The target is an archaeal desulfoferrodoxin ferrous iron-binding domain-containing protein.

Target sequence: MKQKQIYRCSVCGKVIEILNSGAPETICCGQPMILMEEQTADWKSEKHVPKITVDGNKVTVDVGISMGTPHPMTDEHYIMWIELICKENCYKRQLLNPGDEPKAIFVVADTDGLSAREYCNLHFLWKA

Starting binder: NIALNFIFKQIRMSMPYYKKEQLEEAERLAEEIFERDKRKGISEDEIEDRIPIAIPKLAKRLKQ

Computed backbone of the complex, before any changes:
């Protein structure tokens, strides 16, 4: 386990983030939790891969809006959160709910070297 | 075919501790559902959204 890794239970759907690692595997529902792959643009890039847009110190991360096909935000299928990953020891997270737009706005001092993650309840973890 | 491969990847990510036979049966059932719904005129994007909802049902069948 490493810091910032996302794990999911395939039985109950519980999701955790690792803040500090330990030696034993994390057990949920009688089995080890599953490491979520940080998926990139191979399959559904127009819908799932987050897009980073910078305007001064304002950083917008959207899922599908910039490509003209906003990711669904329904009760059954939605983006649960968006993260901005900044240089060294910086990351920010916006939790989202059904009915929200599939985007988040962040303010950062240094806009170089940004990456972003989003987590979909059905299609899991994606990174840009 | 791209949509079906995406569905198979999502199944494998959801069921990594299942036996090979269980994963193969889940993929077969997912393909069956995909083709059925496509014949009904349901879009591939909508089918992709439906299959992850069905995964717990597929797992239940495989454990029987």
């Amino acid at each position: 386990m490493k810091q910032k890794q996302i794990y999911r239970c395939s039985v109950c759907g519980k999701v955790i983030e690792i803040l500090n690692s330990g030696a034993p595997e994390t057990i949920c529902c009688g089995q080890p939790m599953i490491l979520m792959e940080e998926q990139t643009a191979d399959w559904k890039s127009e819908k799932h891969v987050p897009k980073i847009t910078v305007d001064g110190n304002k950083v917008t991360v959207d899922v599908g809006i910039s490509m003209g096909t906003p990711h669904p935000m329904t009760d059954e299928h939605y983006i649960m959160w968006i993260e901005l990953i900044c240089k060294e020891n910086c990351y920010k997270r916006q939790l989202l709910n059904p009915g929200d737009e599939p985007k988040a706005i962040f303010v950062v001092a240094d806009t170089d070297g940004l990456s972003a993650r989003e987590y979909c309840n059905l299609h899991f973890l994606w990174k840009a | 075919n791209i949509a079906l491969n995406f569905i198979f990847k999502q199944i494998r990510m959801s069921m990594p501790y299942y036996k090979k036979e269980q994963l193969e049966e889940a993929e077969r059932l997912a393909e069956e559902i995909f083709e059925r719904d496509k014949r009904k005129g349901i879009s591939e994007d909508e089918i992709e959204d439906r299959i992850p909802i069905a995964i717990p049902k597929l797992a239940k069948r495989l454990k029987q």

All structures and binding changes described here are computed predictions, not measurements.

What happens with arginine in place of Ile2 and asparagine in place of Asp49 in the binder?

Result: The modelled interface deteriorates. These swaps add a positive charge to helix 1 and remove a negative one from helix 3. Neither design has a reliable placement on the target, so contacts cannot explain the difference. The starting binder remains the baseline, the design each step builds on and is compared with.

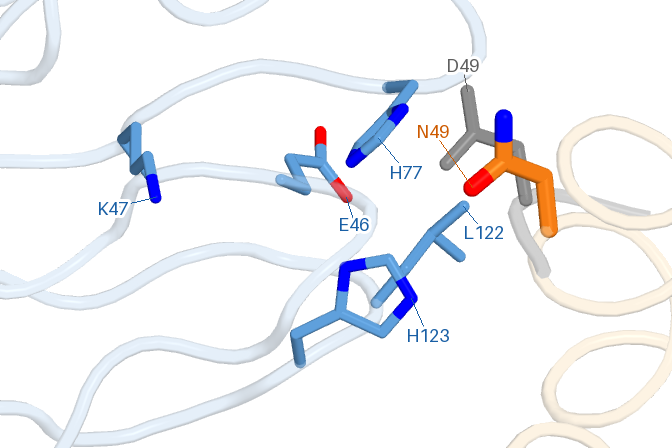
Asparagine in place of binder Asp49, with the old side chain gray, the new one orange, and target residues including Lys47 and His77 blue. Only one of the repeated predictions is pictured each time, with dashes for its possible hydrogen bonds; the text counts only contacts that most of the models share.

How does the binder fare with tryptophan in place of Met13 and proline in place of Ser14?

Result: The pair makes the modelled interface deteriorate and is dropped. The binder's placement stays uncertain. Proline may disturb helix 1, or tryptophan may be too bulky, but their effects cannot be separated.

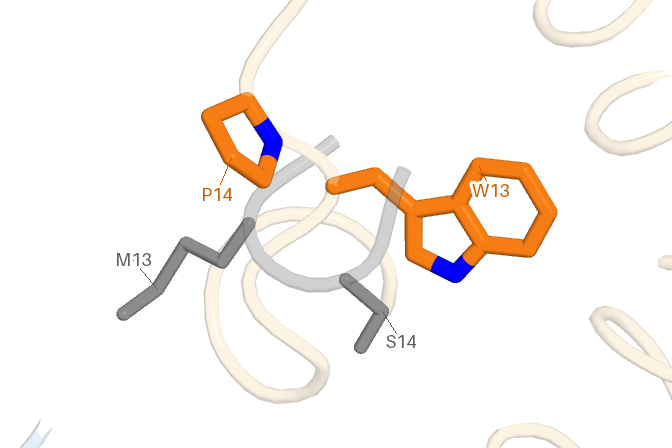
Tryptophan in place of binder Met13 and proline in place of Ser14, with the old binder laid onto the new pose.

What about proline in place of Ile2 and alanine in place of Lys63 in the binder?

Result: The modelled interface improves, and both swaps enter the baseline. The binder now takes a well-defined position, with Pro2, at the start of helix 1, resting against target Trp43. Proline is well tolerated at the start of a helix, and its ring suits an aromatic face. Binder Ala63, in helix 3, makes no consistent contact, though either swap could be responsible for the gain.

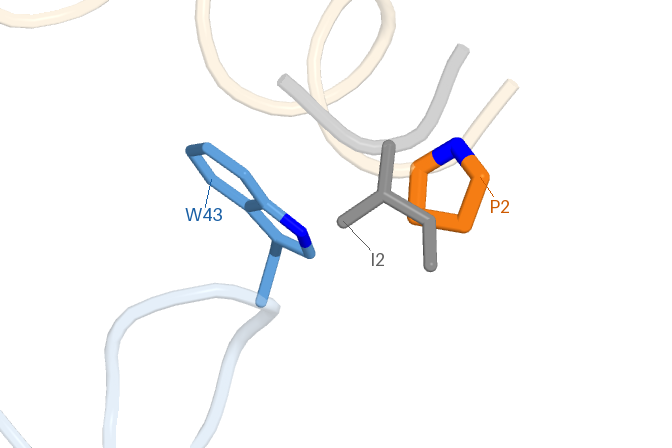
Proline in place of binder Ile2, beside target Trp43.

What does phenylalanine do in place of binder Pro2?

Result: The modelled interface deteriorates, so proline stays. Where Pro2 lies against target Trp43, phenylalanine leaves the binder without a dependable pose. This suggests that proline's compact shape or constrained backbone matters more here than hydrophobic bulk.

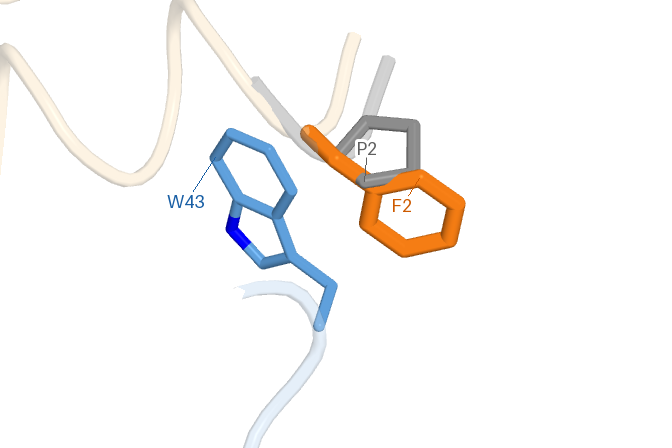
Phenylalanine in place of binder Pro2, with target Trp43.

What follows from lysine in place of binder Asp45?

Result: The modelled interface deteriorates sharply, and the swap is discarded. Asp45, in helix 3, forms salt bridges with target Lys44 and Lys47, plus a backbone hydrogen bond to Lys44. With the charge reversed, the binder cannot be placed reliably, probably because those lysines repel the new one.

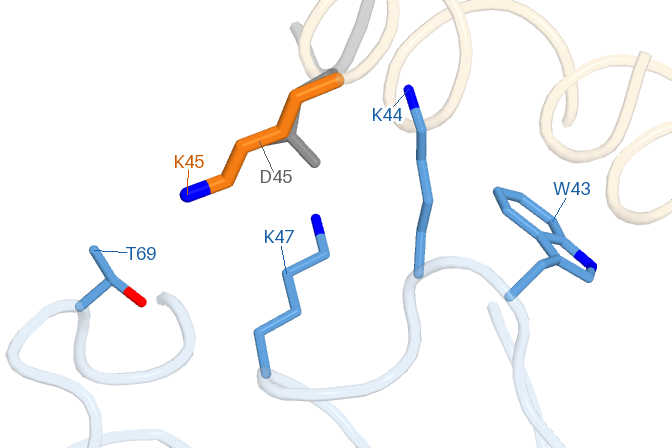
Lysine in place of binder Asp45, near target Trp43, Lys44 and Lys47.

What if the binder has arginine in place of Glu44 and alanine in place of Ile53?

Result: With these helix 3 swaps the modelled interface deteriorates, and the baseline stands. Binder Glu44 lies against target Trp43 and binder Ile53 against target Leu122, whereas the variant's pose is uncertain. Arginine brings positive charge toward the target's lysines and alanine removes hydrophobic surface, so either could be at fault.

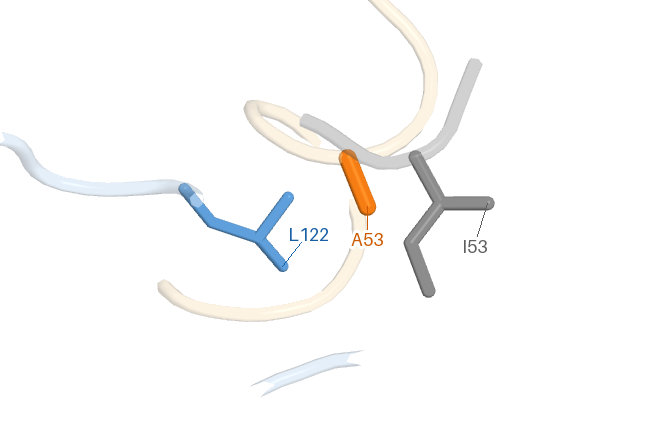
Alanine in place of binder Ile53, with target Leu122.

How do glutamate in place of Ser14 and glutamine in place of Asp45 affect the binder?

Result: The modelled interface deteriorates, and neither is kept. In the baseline, Ser14 only grazes target Ser10, Ile34 and Phe124, while binder Asp45 pairs with target Lys44 and Lys47. The variant has no clear placement. Neutral glutamine cannot form those salt bridges, which fits a need for negative charge at position 45, although the glutamate may also contribute.

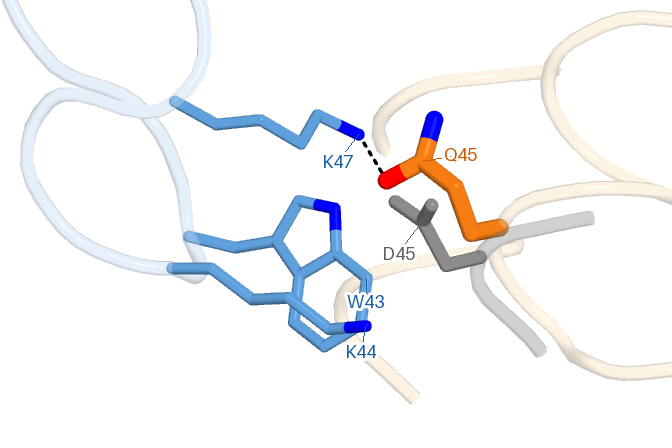
Glutamine in place of binder Asp45, with target Trp43, Lys44 and Lys47.

What comes of threonine in place of binder Gln10?

Result: The modelled interface holds about steady, and the baseline keeps Gln10. This helix 1 glutamine hydrogen bonds to target Gln39, while the shorter threonine just brushes target Leu122, His123 and Phe124. Elsewhere, binder Ile53 gains contact with target Glu76, and binder Phe6 loses it with target Asp42. The hydrogen bond seems dispensable, or the changes offset each other.

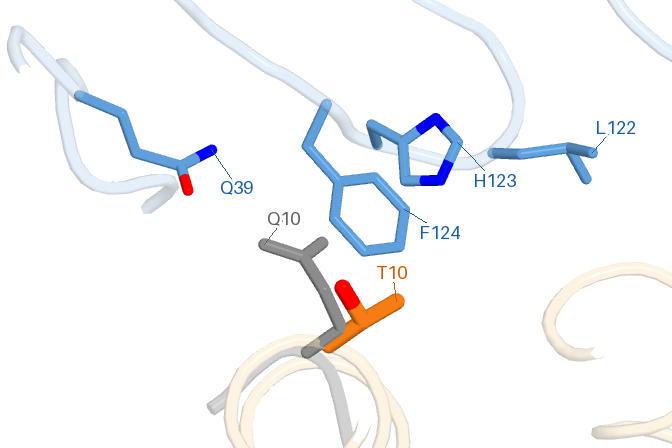
Threonine in place of binder Gln10, among target Gln39, Leu122, His123 and Phe124.

How does the binder respond to aspartate in place of Glu44 and asparagine in place of Asp49?

Result: Its modelled interface deteriorates, so both swaps are set aside. In the baseline, Glu44 touches target Trp43, and binder Asp49 forms salt bridges with target Lys44 and Lys47 while resting on target His77. Afterward the pose is unreliable. Both steps that neutralize Asp49 fare worse, hinting that its charge matters, but neither tests it alone.

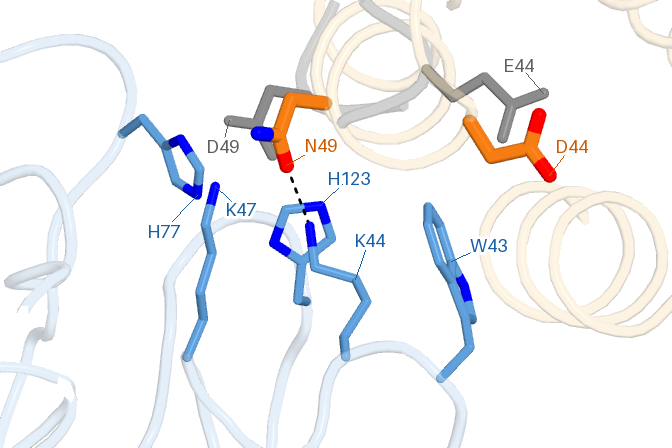
Aspartate in place of binder Glu44 and asparagine in place of Asp49, near target Trp43, Lys44, Lys47 and His77.

What is the effect of methionine in place of binder Pro52?

Result: This swap improves the modelled interface and joins the baseline. Both residues contact target Leu122, and binder Pro2 now loses its contact with target Trp43. With no new partner to explain the gain, the flexible methionine may fit the leucine more snugly, or removing proline may steady helix 3.

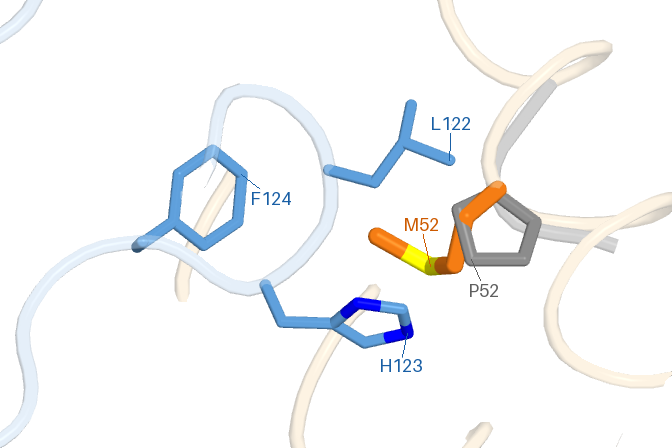
Methionine in place of binder Pro52, beside target Leu122, His123 and Phe124.

What happens with leucine in place of binder Glu48?

Result: The modelled interface deteriorates, and Glu48 stays. From helix 3, this glutamate nestles among target Trp43, Lys44 and His123, forming a salt bridge to the lysine and a hydrogen bond to the histidine. Leucine still touches both rings but can form neither bond, a likely reason for the decline. Binder Phe6 also parts from target Asp42 and Lys44, and binder Lys9 loses its salt bridge to target Asp42. A new hydrogen bond from binder Asp49 to target His77 does not compensate.

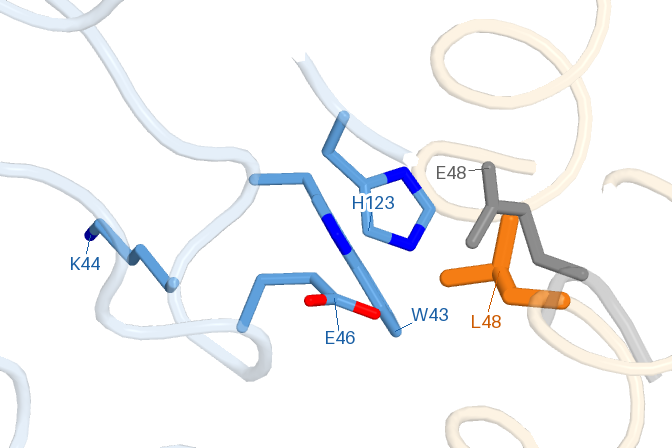
Leucine in place of binder Glu48, with target Trp43, Lys44 and His123.

What about methionine in place of Glu48 and phenylalanine in place of Ile53 in the binder?

Result: In this step the modelled interface deteriorates, leaving the baseline as it is. Met48 retains only target Trp43, and binder Phe53 keeps target Leu122 but loses Glu76. Other contacts shift both ways: binder Asp49 gains a salt bridge with target Lys47, for example, while binder Lys9 loses its bridge to target Asp42. The missing polar bonds of binder Glu48 are a plausible cause, though phenylalanine may share the blame.

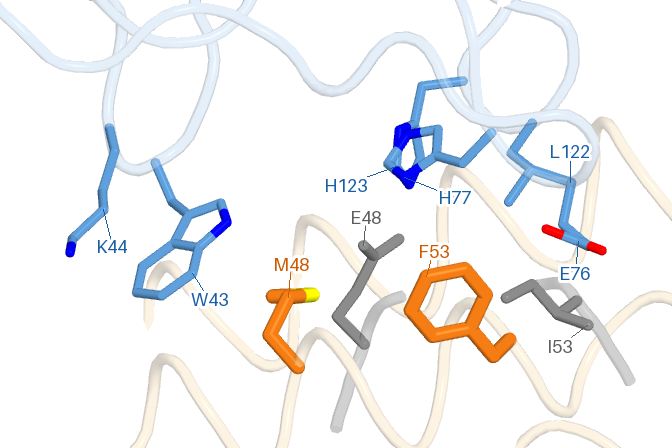
Methionine in place of binder Glu48 and phenylalanine in place of Ile53, with target Trp43, Lys44, Glu76, Leu122 and His123.

How does tryptophan fare in place of binder Tyr17?

Result: Little changes in the quality of the modelled interface, and the swap is not adopted. Tyr17, in the loop after helix 1, leans on target Pro32 and Ile34, whereas tryptophan finds no lasting contact. That packing appears to contribute little.

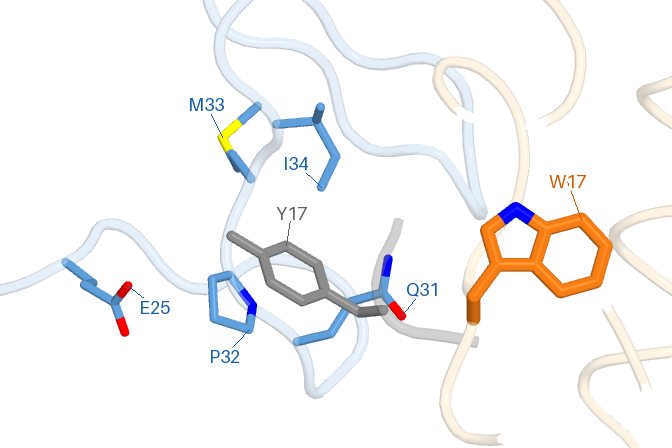
Tryptophan in place of binder Tyr17, near target Gln31, Pro32 and Ile34.

What if the binder carries glutamine in place of Lys9 and alanine in place of Glu48?

Result: The modelled interface deteriorates greatly, and both swaps are dropped. Lys9, in helix 1, forms salt bridges with target Glu37 and Asp42, while binder Glu48 bonds to target Lys44 and His123. With both neutralized, the binder has no trustworthy pose. Losing charge pairs on two helices at once may explain the size of the decline.

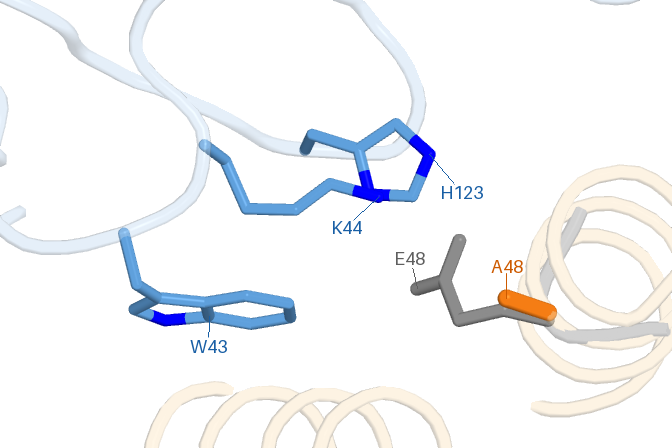
Alanine in place of binder Glu48, with target Trp43, Lys44 and His123.

What does arginine do in place of binder Ser14?

Result: The modelled interface stays roughly level, so the baseline retains serine. Ser14 only skims target Arg8, Ser10, Ile34 and Phe124. Arginine reaches farther, hydrogen bonding to the backbone of target Leu122 and lying against Phe124. The cost of ordering its long side chain may cancel the benefit.

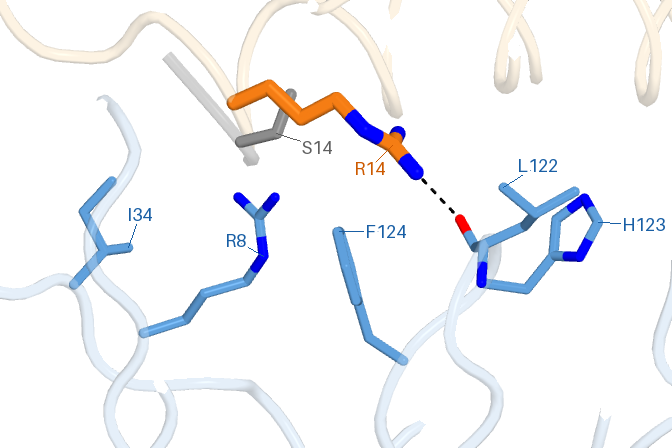
Arginine in place of binder Ser14, among target Arg8, Ile34, Leu122 and Phe124.

What comes of isoleucine in place of binder Tyr17?

Result: The swap leaves the modelled interface about as good as before and is not carried forward. Isoleucine gives up tyrosine's contacts with target Pro32 and Ile34, while binder Tyr18 gains packing and a hydrogen bond with target Gln31. As with tryptophan, position 17 looks tolerant.

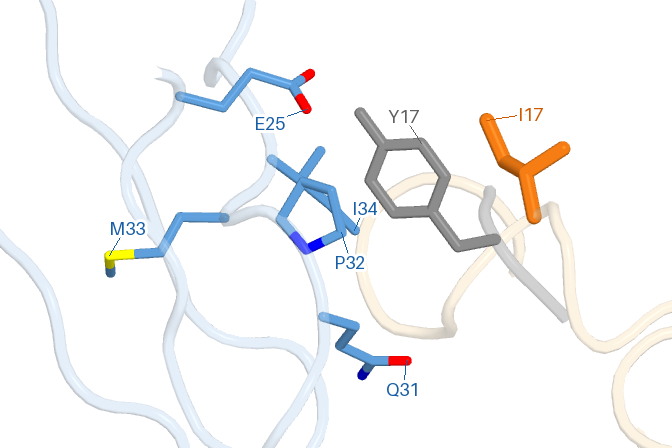
Isoleucine in place of binder Tyr17, near target Gln31, Pro32 and Ile34.

What follows from lysine in place of binder Pro16?

Result: The modelled interface improves greatly, and this variant becomes the baseline. Like proline, the lysine in this loop rests on target Ile34, and it forms no salt bridge. The gains are nearby: binder Ser14 makes a backbone hydrogen bond to target Ser10, and binder Tyr18 settles against target Ser10 and Gln31. Meanwhile, binder Phe6 loses contact with target His123 and Trp126, and binder Lys9 loses its bridge to target Glu37. Removing the rigid proline may free the loop to follow the target's surface.

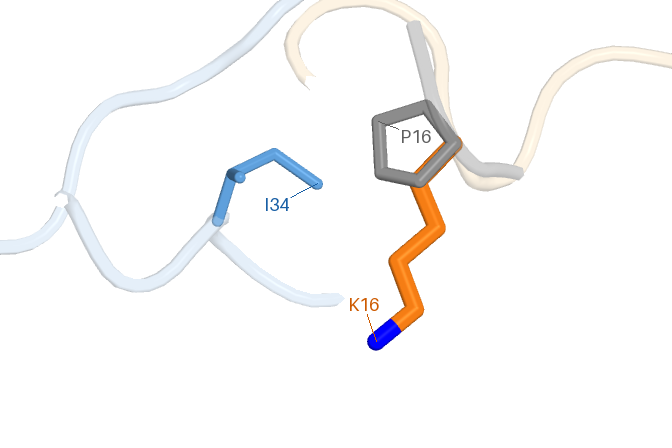
Lysine in place of binder Pro16, beside target Ile34.

The best design overall differs from the start by Pro2, Lys16, Met52 and Ala63: NPALNFIFKQIRMSMKYYKKEQLEEAERLAEEIFERDKRKGISEDEIEDRIMIAIPKLAKRLAQ

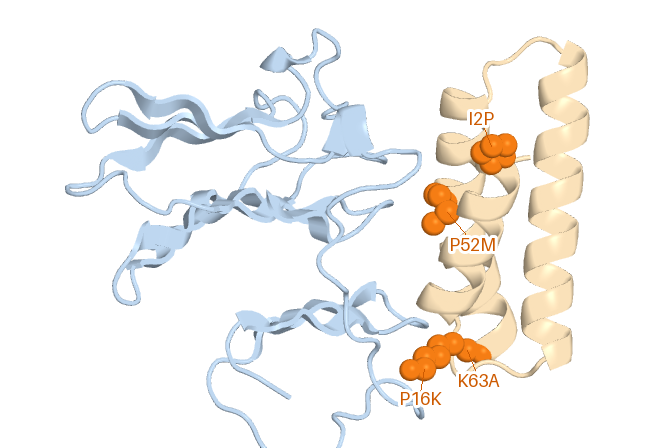
The whole final complex, with the target pale blue, the binder pale orange, and side chains that differ from the start as orange spheres.

What does this target want from a binder?

The predictions favor an acidic face on helix 3, where binder Asp45, Glu48 and Asp49 meet target Lys44, and Asp45 also reaches target Lys47. Single swaps support Asp45 and Glu48, while the case for Asp49 rests on paired swaps, as does that for binder Lys9 opposite target Asp42.

Around these charges, the favored design uses mostly nonpolar packing. Binder Ala3, Phe6 and Glu44 meet target Trp43, binder Met52 and Ile53 cover target Leu122, and binder Met13 lies against target Met36 and Phe124. In the binder's loop, lysine is preferred to proline at 16, with Tyr18 resting on target Ser10, Val11 and Gln31. Binder positions 10, 14 and 17 tolerate the single swaps tried.

The predictions argue against a positive charge at binder position 45, a nonpolar residue at 48, and phenylalanine at 2. Proline's value depends on where it sits: it suits the start of helix 1, but the modelled interface improves when it gives way to lysine at 16 and methionine at 52.